Shaping a minibinder against a TerB family protein

The target is a TerB family tellurite resistance protein from Vibrionaceae. Its site is a largely helical surface, hydrophobic in the middle and bordered by loops and charged side chains.

Target sequence: MLDILDIINEATKEANSFENHAAKDLSLEERLLYLQGIALVMNADGMIHPEEKEFIRILIKSFEMDESILESVVEFAQCPDKDTVQAFFRTFRRRPISQLFLFDALVMTRRDENVDERENAVVDKIAEQLEVLKGL

The starting binder, with 64 residues and three helices: EEISEEEELIKIGDRVAKFLSQYASLGNLELLKEILEFAKKNGFSKYFISAVERFIKLFEEAQQ

Modelled complex:
Amino acid sequence: MLDILDIINEATKEANSFENHAAKDLSLEERLLYLQGIALVMNADGMIHPEEKEFIRILIKSFEMDESILESVVEFAQCPDKDTVQAFFRTFRRRPISQLFLFDALVMTRRDENVDERENAVVDKIAEQLEVLKGL
Amino acid sequence: EEISEEEELIKIGDRVAKFLSQYASLGNLELLKEILEFAKKNGFSKYFISAVERFIKLFEEAQQ
């Protein structure tokens, strides 16, 4: 069984959080941008599914942030402001942590058999703009 | 600095390996192959790619 529910069940089996997620060491502003980016990917088809909301909640807990921010993260993804999107790319472009962001996005978009191809296209576009490749 | 960046890339590879052990209990070889293809296409670090390749091989051996 290879869907988003399985990922959530595995991630929450004892702790409701990922152990030692490297992004938890980012600043508060950077962690928020990371979460907003994940939510943007998941909202690519115009809806964040309940399973995807749960994944975002698990990330919030993994980042040692207040779970009350979930609604604001979801609202951002539904009506994103240009300045925040630009800040996301400015913050993460060419950073090693961007590999982990894309890994999280891939797991959520490509494990779920019901995932819309628009989500996959958004992940591909974000990867291009993050310029994870540095020629090294 | 270059040493700091290389150390960060190694840490990302180690963290991916740890995450794969959490996800790998789901037994999804096809997802791992898709992740590997995406990572190679987008030029992820050799440490990331090696972590994914290692789990693919372990899963293939375990399925025999």

Binder helix 1 runs from target Pro96 across Phe103 and Phe18 to Ile7. Helix 2 covers target Leu102 and Leu106, and the loop after it meets target Gln99. All structures and effects on binding described here are computed, and none has been tested experimentally. Each design is made from, and compared with, the best one so far, called the template.

1. Binder Leu31, against target Arg110, changes to Met, and Phe44, a loop residue resting on target Gln99, Leu102 and Val132, changes to Tyr. The pair is predicted to weaken binding. The binder can no longer be placed reliably, so there are no new contacts to show which change is responsible.

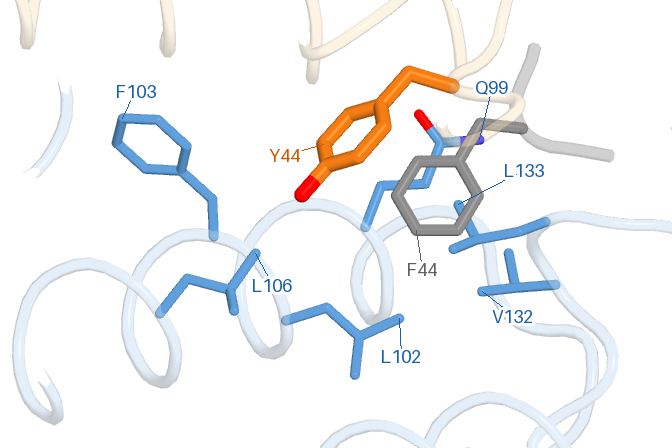
Phe44 to Tyr near target Gln99, Leu102 and Val132, with the old side chain gray, the new one orange and target residues blue. Here and below, any dashes link polar atoms that lie close in one sampled model; the description keeps to bonds found in a majority of the models.

2. The binder changes are Leu9 to Met and Ile35 to Val. The leucine touches target Pro96, and the isoleucine lies on target Phe103 and Leu106. Predicted binding weakens, and the model finds no convincing arrangement for the complex. Valine is a carbon shorter and may underfill the hydrophobic center, though the methionine could also contribute.

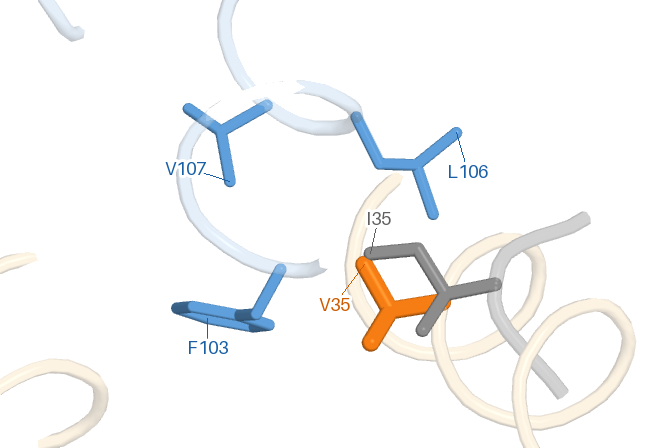
Ile35 to Val beside target Phe103, Leu106 and Val107.

3. Binder helix 1 takes Arg15 to Lys and Phe19 to Tyr. The arginine touches target Ala22, hydrogen bonds to the Asn20 backbone and forms a salt bridge with Asp25, while the phenylalanine meets target Phe18, His21 and Phe103. These changes are predicted to weaken binding. Both are chemically conservative, yet they leave no dependable structure from which to read a cause.

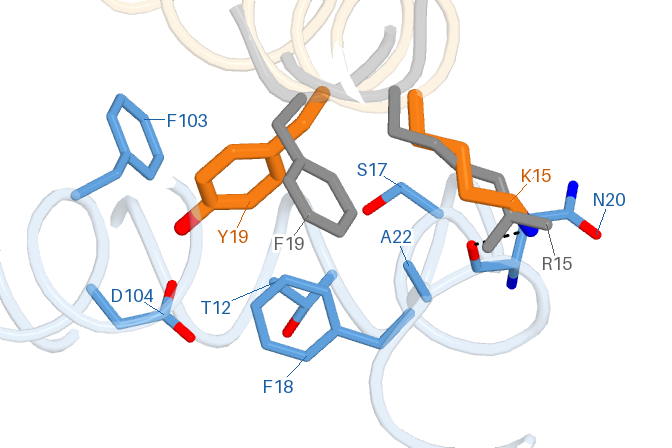
Phe19 to Tyr and Arg15 to Lys, with target Phe18, Asn20, Ala22 and Phe103.

4. Binder Ile10, which has no consistent target contact, changes to Lys, and Asn42, which grazes target Ala127, Val132 and Leu133, changes to His. This design is predicted to strengthen binding and becomes the template. His42 hydrogen bonds to target Asp124, rests on Ala127 and makes a backbone hydrogen bond with Leu133. Farther away, binder Ile12 gains target Leu100, and binder Phe19 gains target Val107. The histidine looks the likelier contributor, but Lys10, still off the interface, may help by replacing a hydrophobic side chain with one better suited to water.

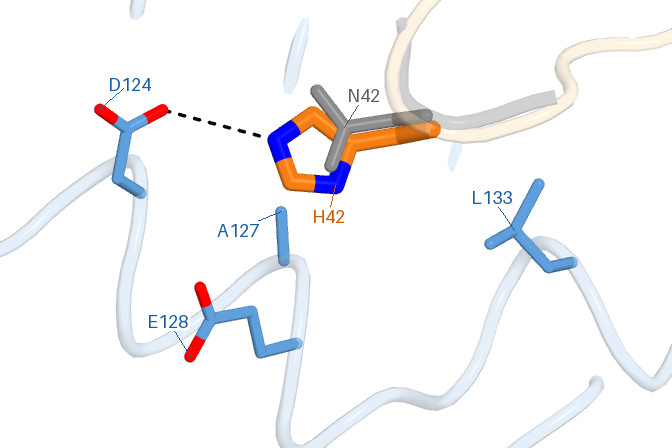
Asn42 to His among target Asp124, Ala127, Glu128 and Leu133.

5. Next come binder Arg15 to Tyr and Tyr23 to Trp. In this template the arginine lies on target His21 and Leu100, while Tyr23 touches target Glu10 and Ala11 and hydrogen bonds to the latter's backbone. Predicted binding strengthens greatly, and both changes are carried forward. Tyr15 keeps the arginine's partners, and Trp23 settles on target Ile7. An aromatic ring may cover the histidine and leucine better than a flexible, charged chain, but the two changes cannot be credited separately.

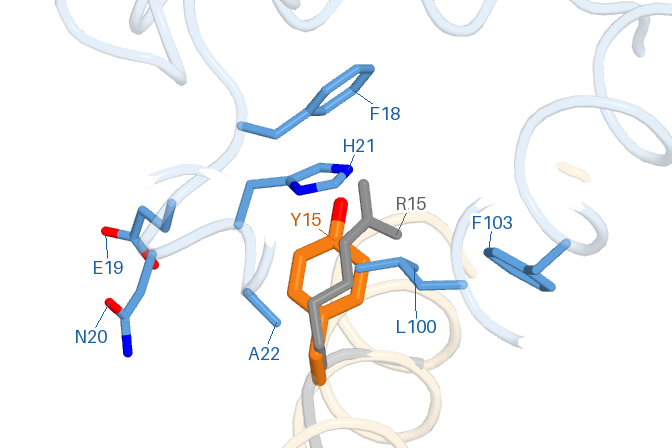
Arg15 to Tyr near target Phe18, His21 and Leu100.

6. Binder Leu9 to Met and Ile35 to Val are made in the new template, where the old residues still touch target Pro96 and the Phe103–Leu106 patch, respectively. The combination is predicted to weaken binding. Met9 adds target Leu136 and Val35 keeps its partners, so the contacts alone do not explain the loss.

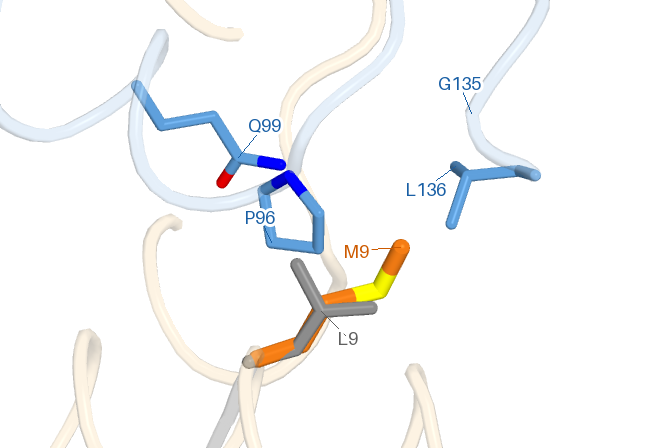
Leu9 to Met beside target Pro96 and Leu136.

7. Binder Leu9, on target Pro96, changes to Lys, and Lys11, which touches target Ala22 and pairs with Asp25, changes to Arg. Predicted binding is essentially unchanged, and the template stays. Lys9 still reaches the proline, probably through the hydrocarbon part of its chain. Arg11 leaves the alanine but preserves the salt bridge, suggesting that either positive residue can serve.

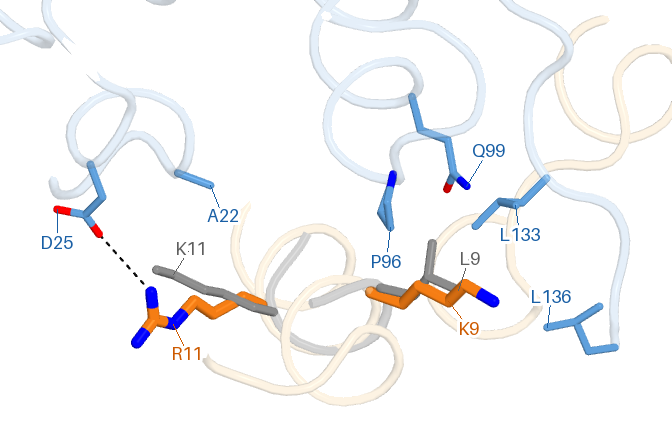
Leu9 to Lys and Lys11 to Arg, with target Ala22, Asp25 and Pro96.

8. This design combines binder Glu1 to Ala with Phe44 to Tyr. The glutamate has no lasting target contact, whereas the ring sits against target Gln99, Leu102 and Val132. A large weakening of binding is predicted. Tyr44 loses target Val132, and binder Trp23 comes off target Ile7. With position 1 outside the interface, suspicion falls on the added hydroxyl, which may fit this hydrophobic niche poorly and shift the binder.

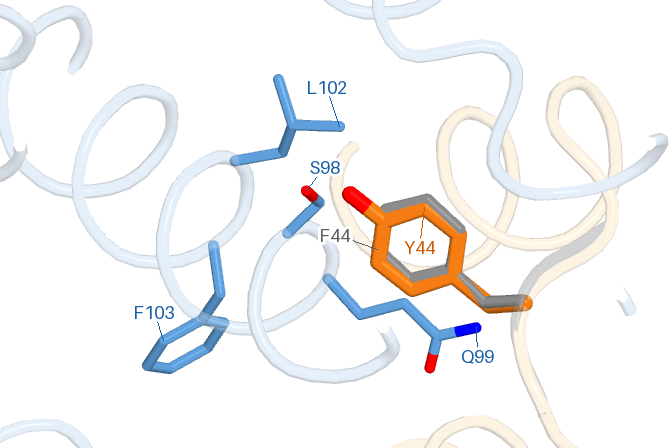
Phe44 to Tyr near target Gln99, Leu102 and Phe103, with the old binder overlaid on the new pose.

9. Binder Lys11 to Asn alters the partner of target Ala22 and Asp25, and Phe44 to Asp alters the ring on target Gln99, Leu102 and Val132. Together they are predicted to weaken binding sharply, and no trustworthy complex emerges. Placing a carboxylate against hydrophobic side chains is probably costly, and asparagine cannot supply the lysine's charge.

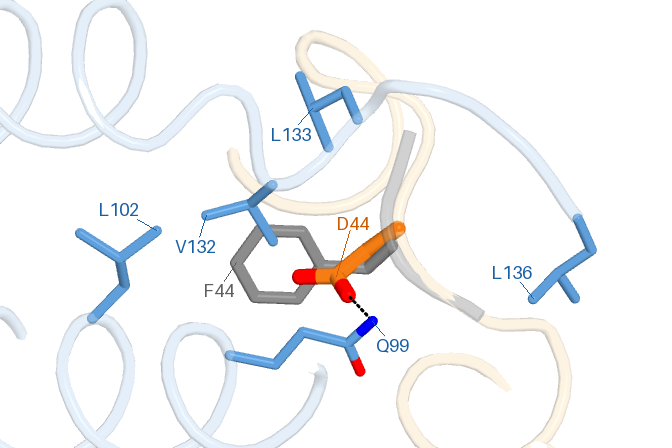
Phe44 to Asp beside target Gln99, Leu102 and Val132.

10. Binder Ser25, just brushing target Leu2, changes to Gly, and Ser45, which hydrogen bonds to target Gln99 through both backbone and side chain, changes to Val. Modeled binding is much weaker. Val45 keeps the backbone bond and touches target Gln99 and Leu136, but has no hydroxyl for the side-chain bond. That loss may matter, and glycine may also loosen helix 1.

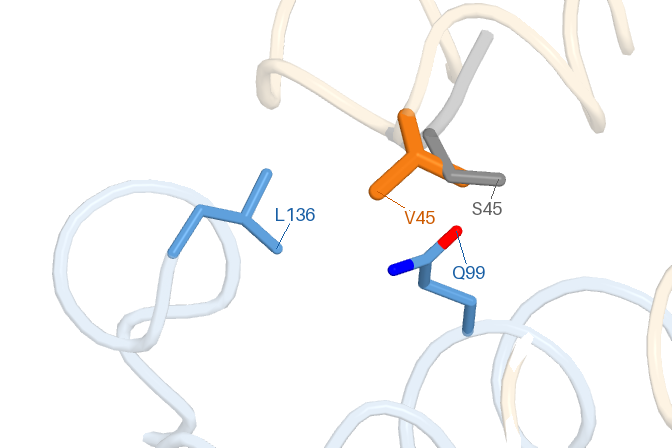
Ser45 to Val with target Gln99 and Leu136.

11. Neighboring binder residues change, Ser25 to Trp and Leu26 to Met. The serine skims target Leu2, and the leucine lies against target Leu2 and Ile7. The design is predicted to leave binding about the same and is not kept. Trp25 and binder Leu31 pick up target Ile4, while Met26 has no persistent partner, so gains and losses may cancel.

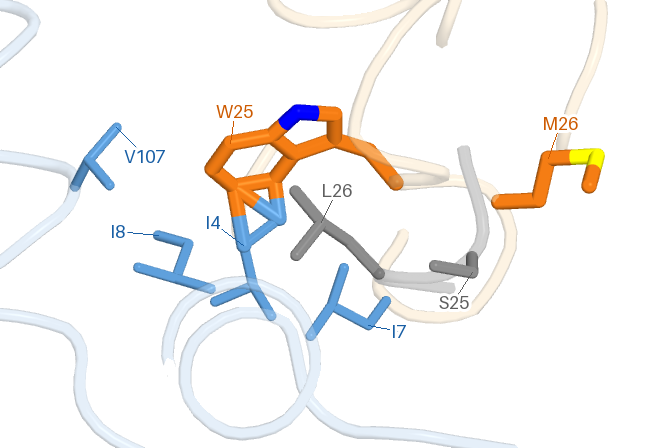
Leu26 to Met and Ser25 to Trp near target Ile4 and Ile7, with the old binder overlaid on the new pose.

12. Binder Phe19, against target Phe18 and Phe103, changes to Tyr, and Trp23, on target Ile7, changes to Ile. Binding is predicted to weaken. Tyr19 keeps its aromatic neighbors and adds target Ala11 and Val107, while Ile23 only grazes that valine. Burying a hydroxyl among nonpolar groups may cost more than the added contacts repay, and the lost packing at position 23 could contribute.

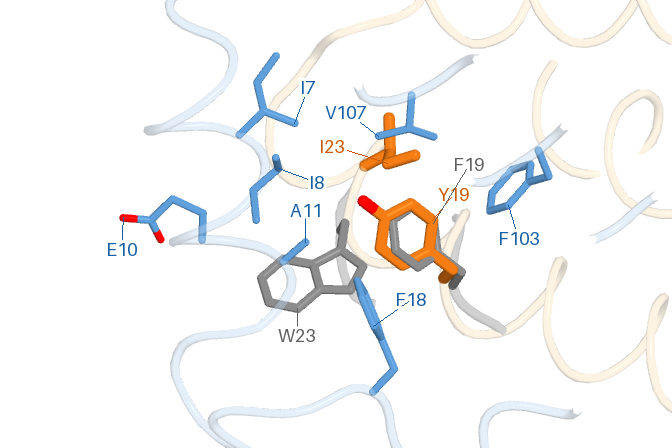
Phe19 to Tyr and Trp23 to Ile among target Ile7, Ala11, Phe18, Phe103 and Val107.

13. Binder Trp23 to Met is paired with His42 to Asn. The tryptophan touches target Ile7, and the histidine rests on target Ala127 and hydrogen bonds to Asp124. Predicted binding hardly moves, so the template is retained. Met23 holds target Ile7, and Asn42 makes a backbone bond with target Leu133. Contacts with target Asp124 fall away as binder helix 1 gains others at target Glu10, Ala11 and Lys13, which may compensate. Neither original ring appears indispensable.

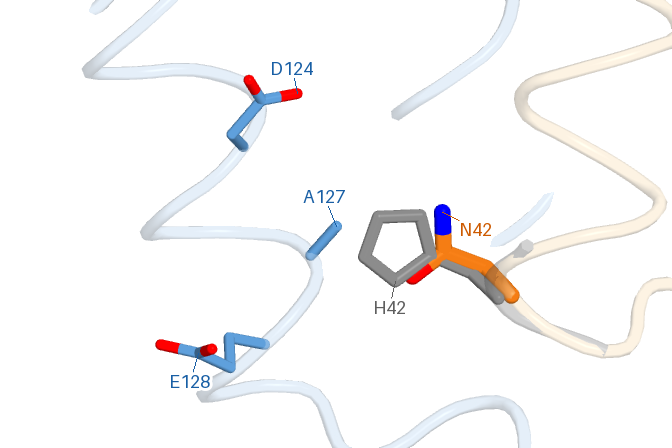
His42 to Asn near target Asp124, Ala127 and Glu128.

14. Binder Lys18, in glancing contact with target Glu19, changes to Pro, and Phe19, on target Phe18 and Phe103, changes to Tyr. The pair is predicted to weaken binding severely. Tyr19 retains those partners, but binder Ile35 loses target Phe103 and binder Phe38 loses target Asp124. Proline lacks the amide hydrogen a helix needs, so distortion of helix 1 plausibly adds to any cost of the hydroxyl.

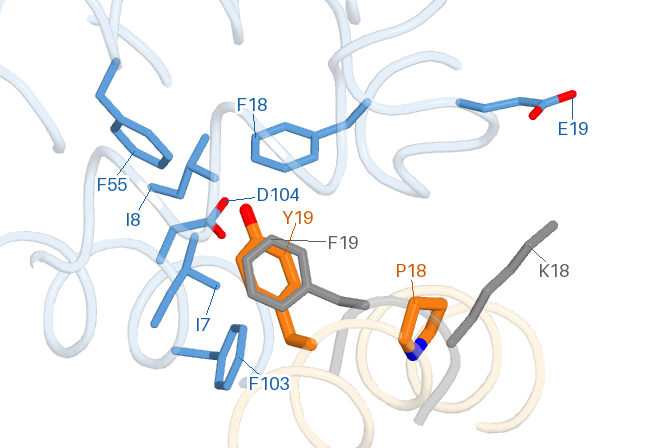
Phe19 to Tyr and Lys18 to Pro, with target Phe18, Glu19 and Phe103.

15. Here the binder takes Gln22 to Val and Ile35 to Leu. The glutamine has no regular target partner, and the isoleucine spans target Phe103 and Leu106. Predicted binding falls steeply. Val22 reaches target Ala11, but Leu35 loses target Leu106 and binder Phe38 leaves target Asp124. Since designs with valine at 35 also fare poorly, that spot may need both the length and the branching of isoleucine, although Val22, a poor helix former, could share the blame.

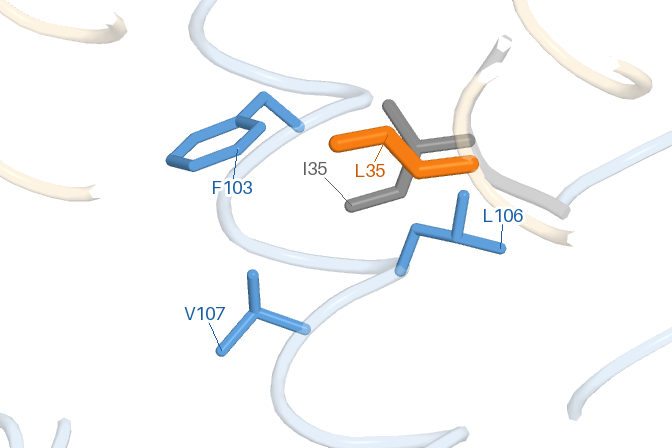
Ile35 to Leu beside target Phe103, Leu106 and Val107.

16. Binder Ile12, covering target Pro96, Ile97 and Leu100, changes to Val, and Ile35, on target Phe103 and Leu106, changes to Lys. Much weaker binding is predicted, with the binder's position left uncertain. A charge in the hydrophobic center is the likelier problem, though the shorter residue at 12 may also loosen the packing.

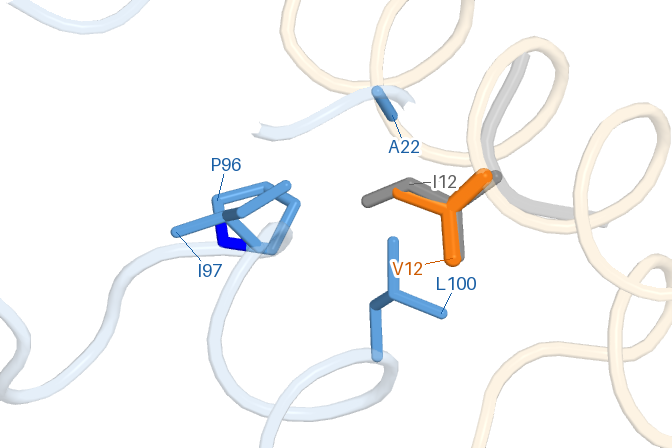
Ile12 to Val near target Pro96, Ile97 and Leu100.

17. Binder Trp23, on target Ile7, changes to Ile, and Leu32, which makes no sustained target contact, changes to Phe. The design is predicted to strengthen binding and takes over as the template. Ile23 keeps target Ile7, and Phe32 stays off the interface. Binder Phe19 now reaches target Ala11, binder Gln22 hydrogen bonds to that alanine's backbone, and binder Leu26 gains target Glu10. A smaller residue at 23 may let helix 1 settle closer, or Phe32 may adjust the binder's own packing. Ile23 also appears in the unfavorable design 12, so any benefit seems to depend on its companions.

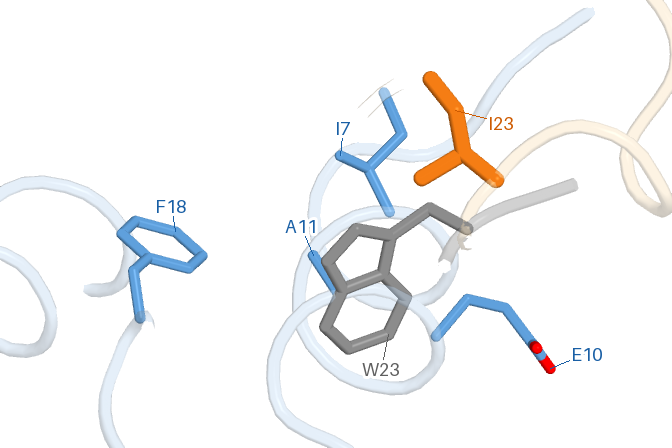
Trp23 to Ile with target Ile7, Glu10, Ala11 and Phe18.

18. The binder changes are Lys18 to Leu and Phe19 to Val. The lysine now forms a salt bridge with target Glu19, and the ring nestles among target Ile7, Ala11, Phe18, Phe103 and Val107. These changes are predicted to weaken binding. Leu18 loses touch with the target, and Val19 reaches only Phe103. Valine is probably too small for this pocket, and the missing salt bridge may add to the loss.

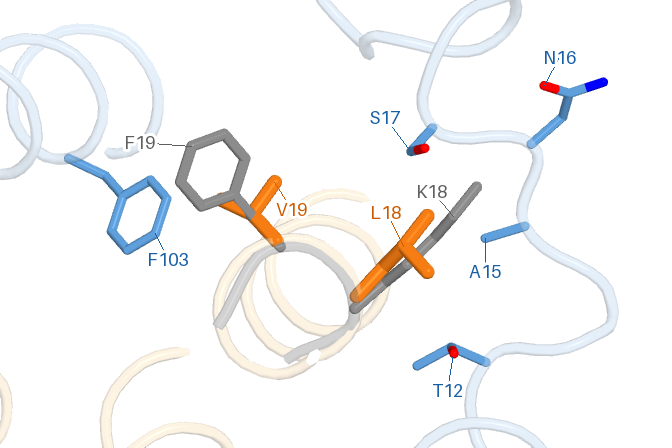
Phe19 to Val and Lys18 to Leu near target Ala15, Ser17 and Phe103, with the old binder overlaid on the new pose.

19. Binder Phe19, in that same pocket, changes to Tyr, and Ser25, lightly touching target Glu10, changes to Lys. Binding is predicted to weaken greatly. Tyr19 keeps only target Phe18 and Phe103, binder Tyr15 loses target Phe18, and binder Gln22 loses its bond to target Ala11. Lys25 remains a marginal contact, so the hydroxyl is again the likelier cause, perhaps by unseating helix 1.

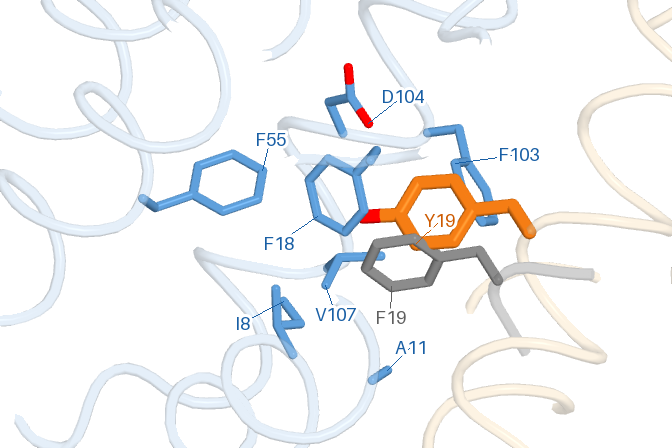
Phe19 to Tyr among target Ala11, Phe18, Phe103 and Val107.

Design 17 is the best overall, with much stronger predicted binding than the starting binder and a confidently modeled interface. Relative to the start it carries Ile10 to Lys, Arg15 to Tyr, Tyr23 to Ile, Leu32 to Phe and Asn42 to His.

Its sequence: EEISEEEELKKIGDYVAKFLSQIASLGNLELFKEILEFAKKHGFSKYFISAVERFIKLFEEAQQ

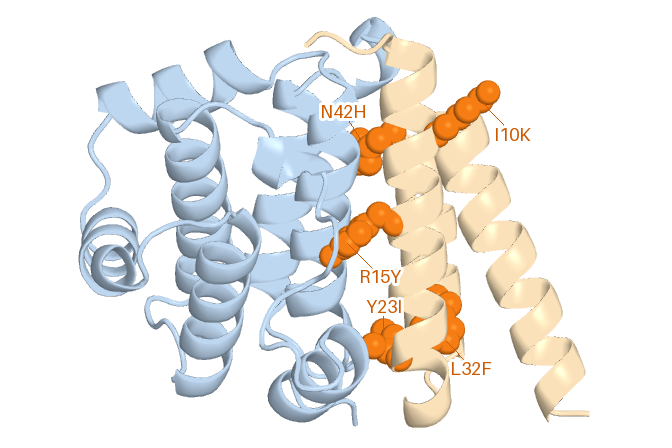
The whole final complex, with the target pale blue, the binder pale orange and side chains that differ from the start as orange spheres.

The predictions favor a closely fitted hydrophobic face around target Phe103: phenylalanine at binder position 19, isoleucine at 35, and another phenylalanine at 44 against target Leu102 and Val132. Every design altering one of these fares worse, though always alongside a second change. Binder Ile12 and Phe38 extend that face. The favored designs also place tyrosine at 15, over target His21 and Leu100, and a hydrophobic residue at 23 that reaches target Ile7.

Around the rim, the models favor a positive residue at binder position 11 for target Asp25 and a serine at 45 to hydrogen bond with target Gln99. Histidine suits position 42 without seeming essential, and position 9 appears to accept lysine as well as leucine. The changes to avoid, on these predictions, are a hydroxyl on the rings at 19 or 44, a charge at 35 or 44, smaller or differently branched side chains in the hydrophobic center, and proline or glycine within helix 1.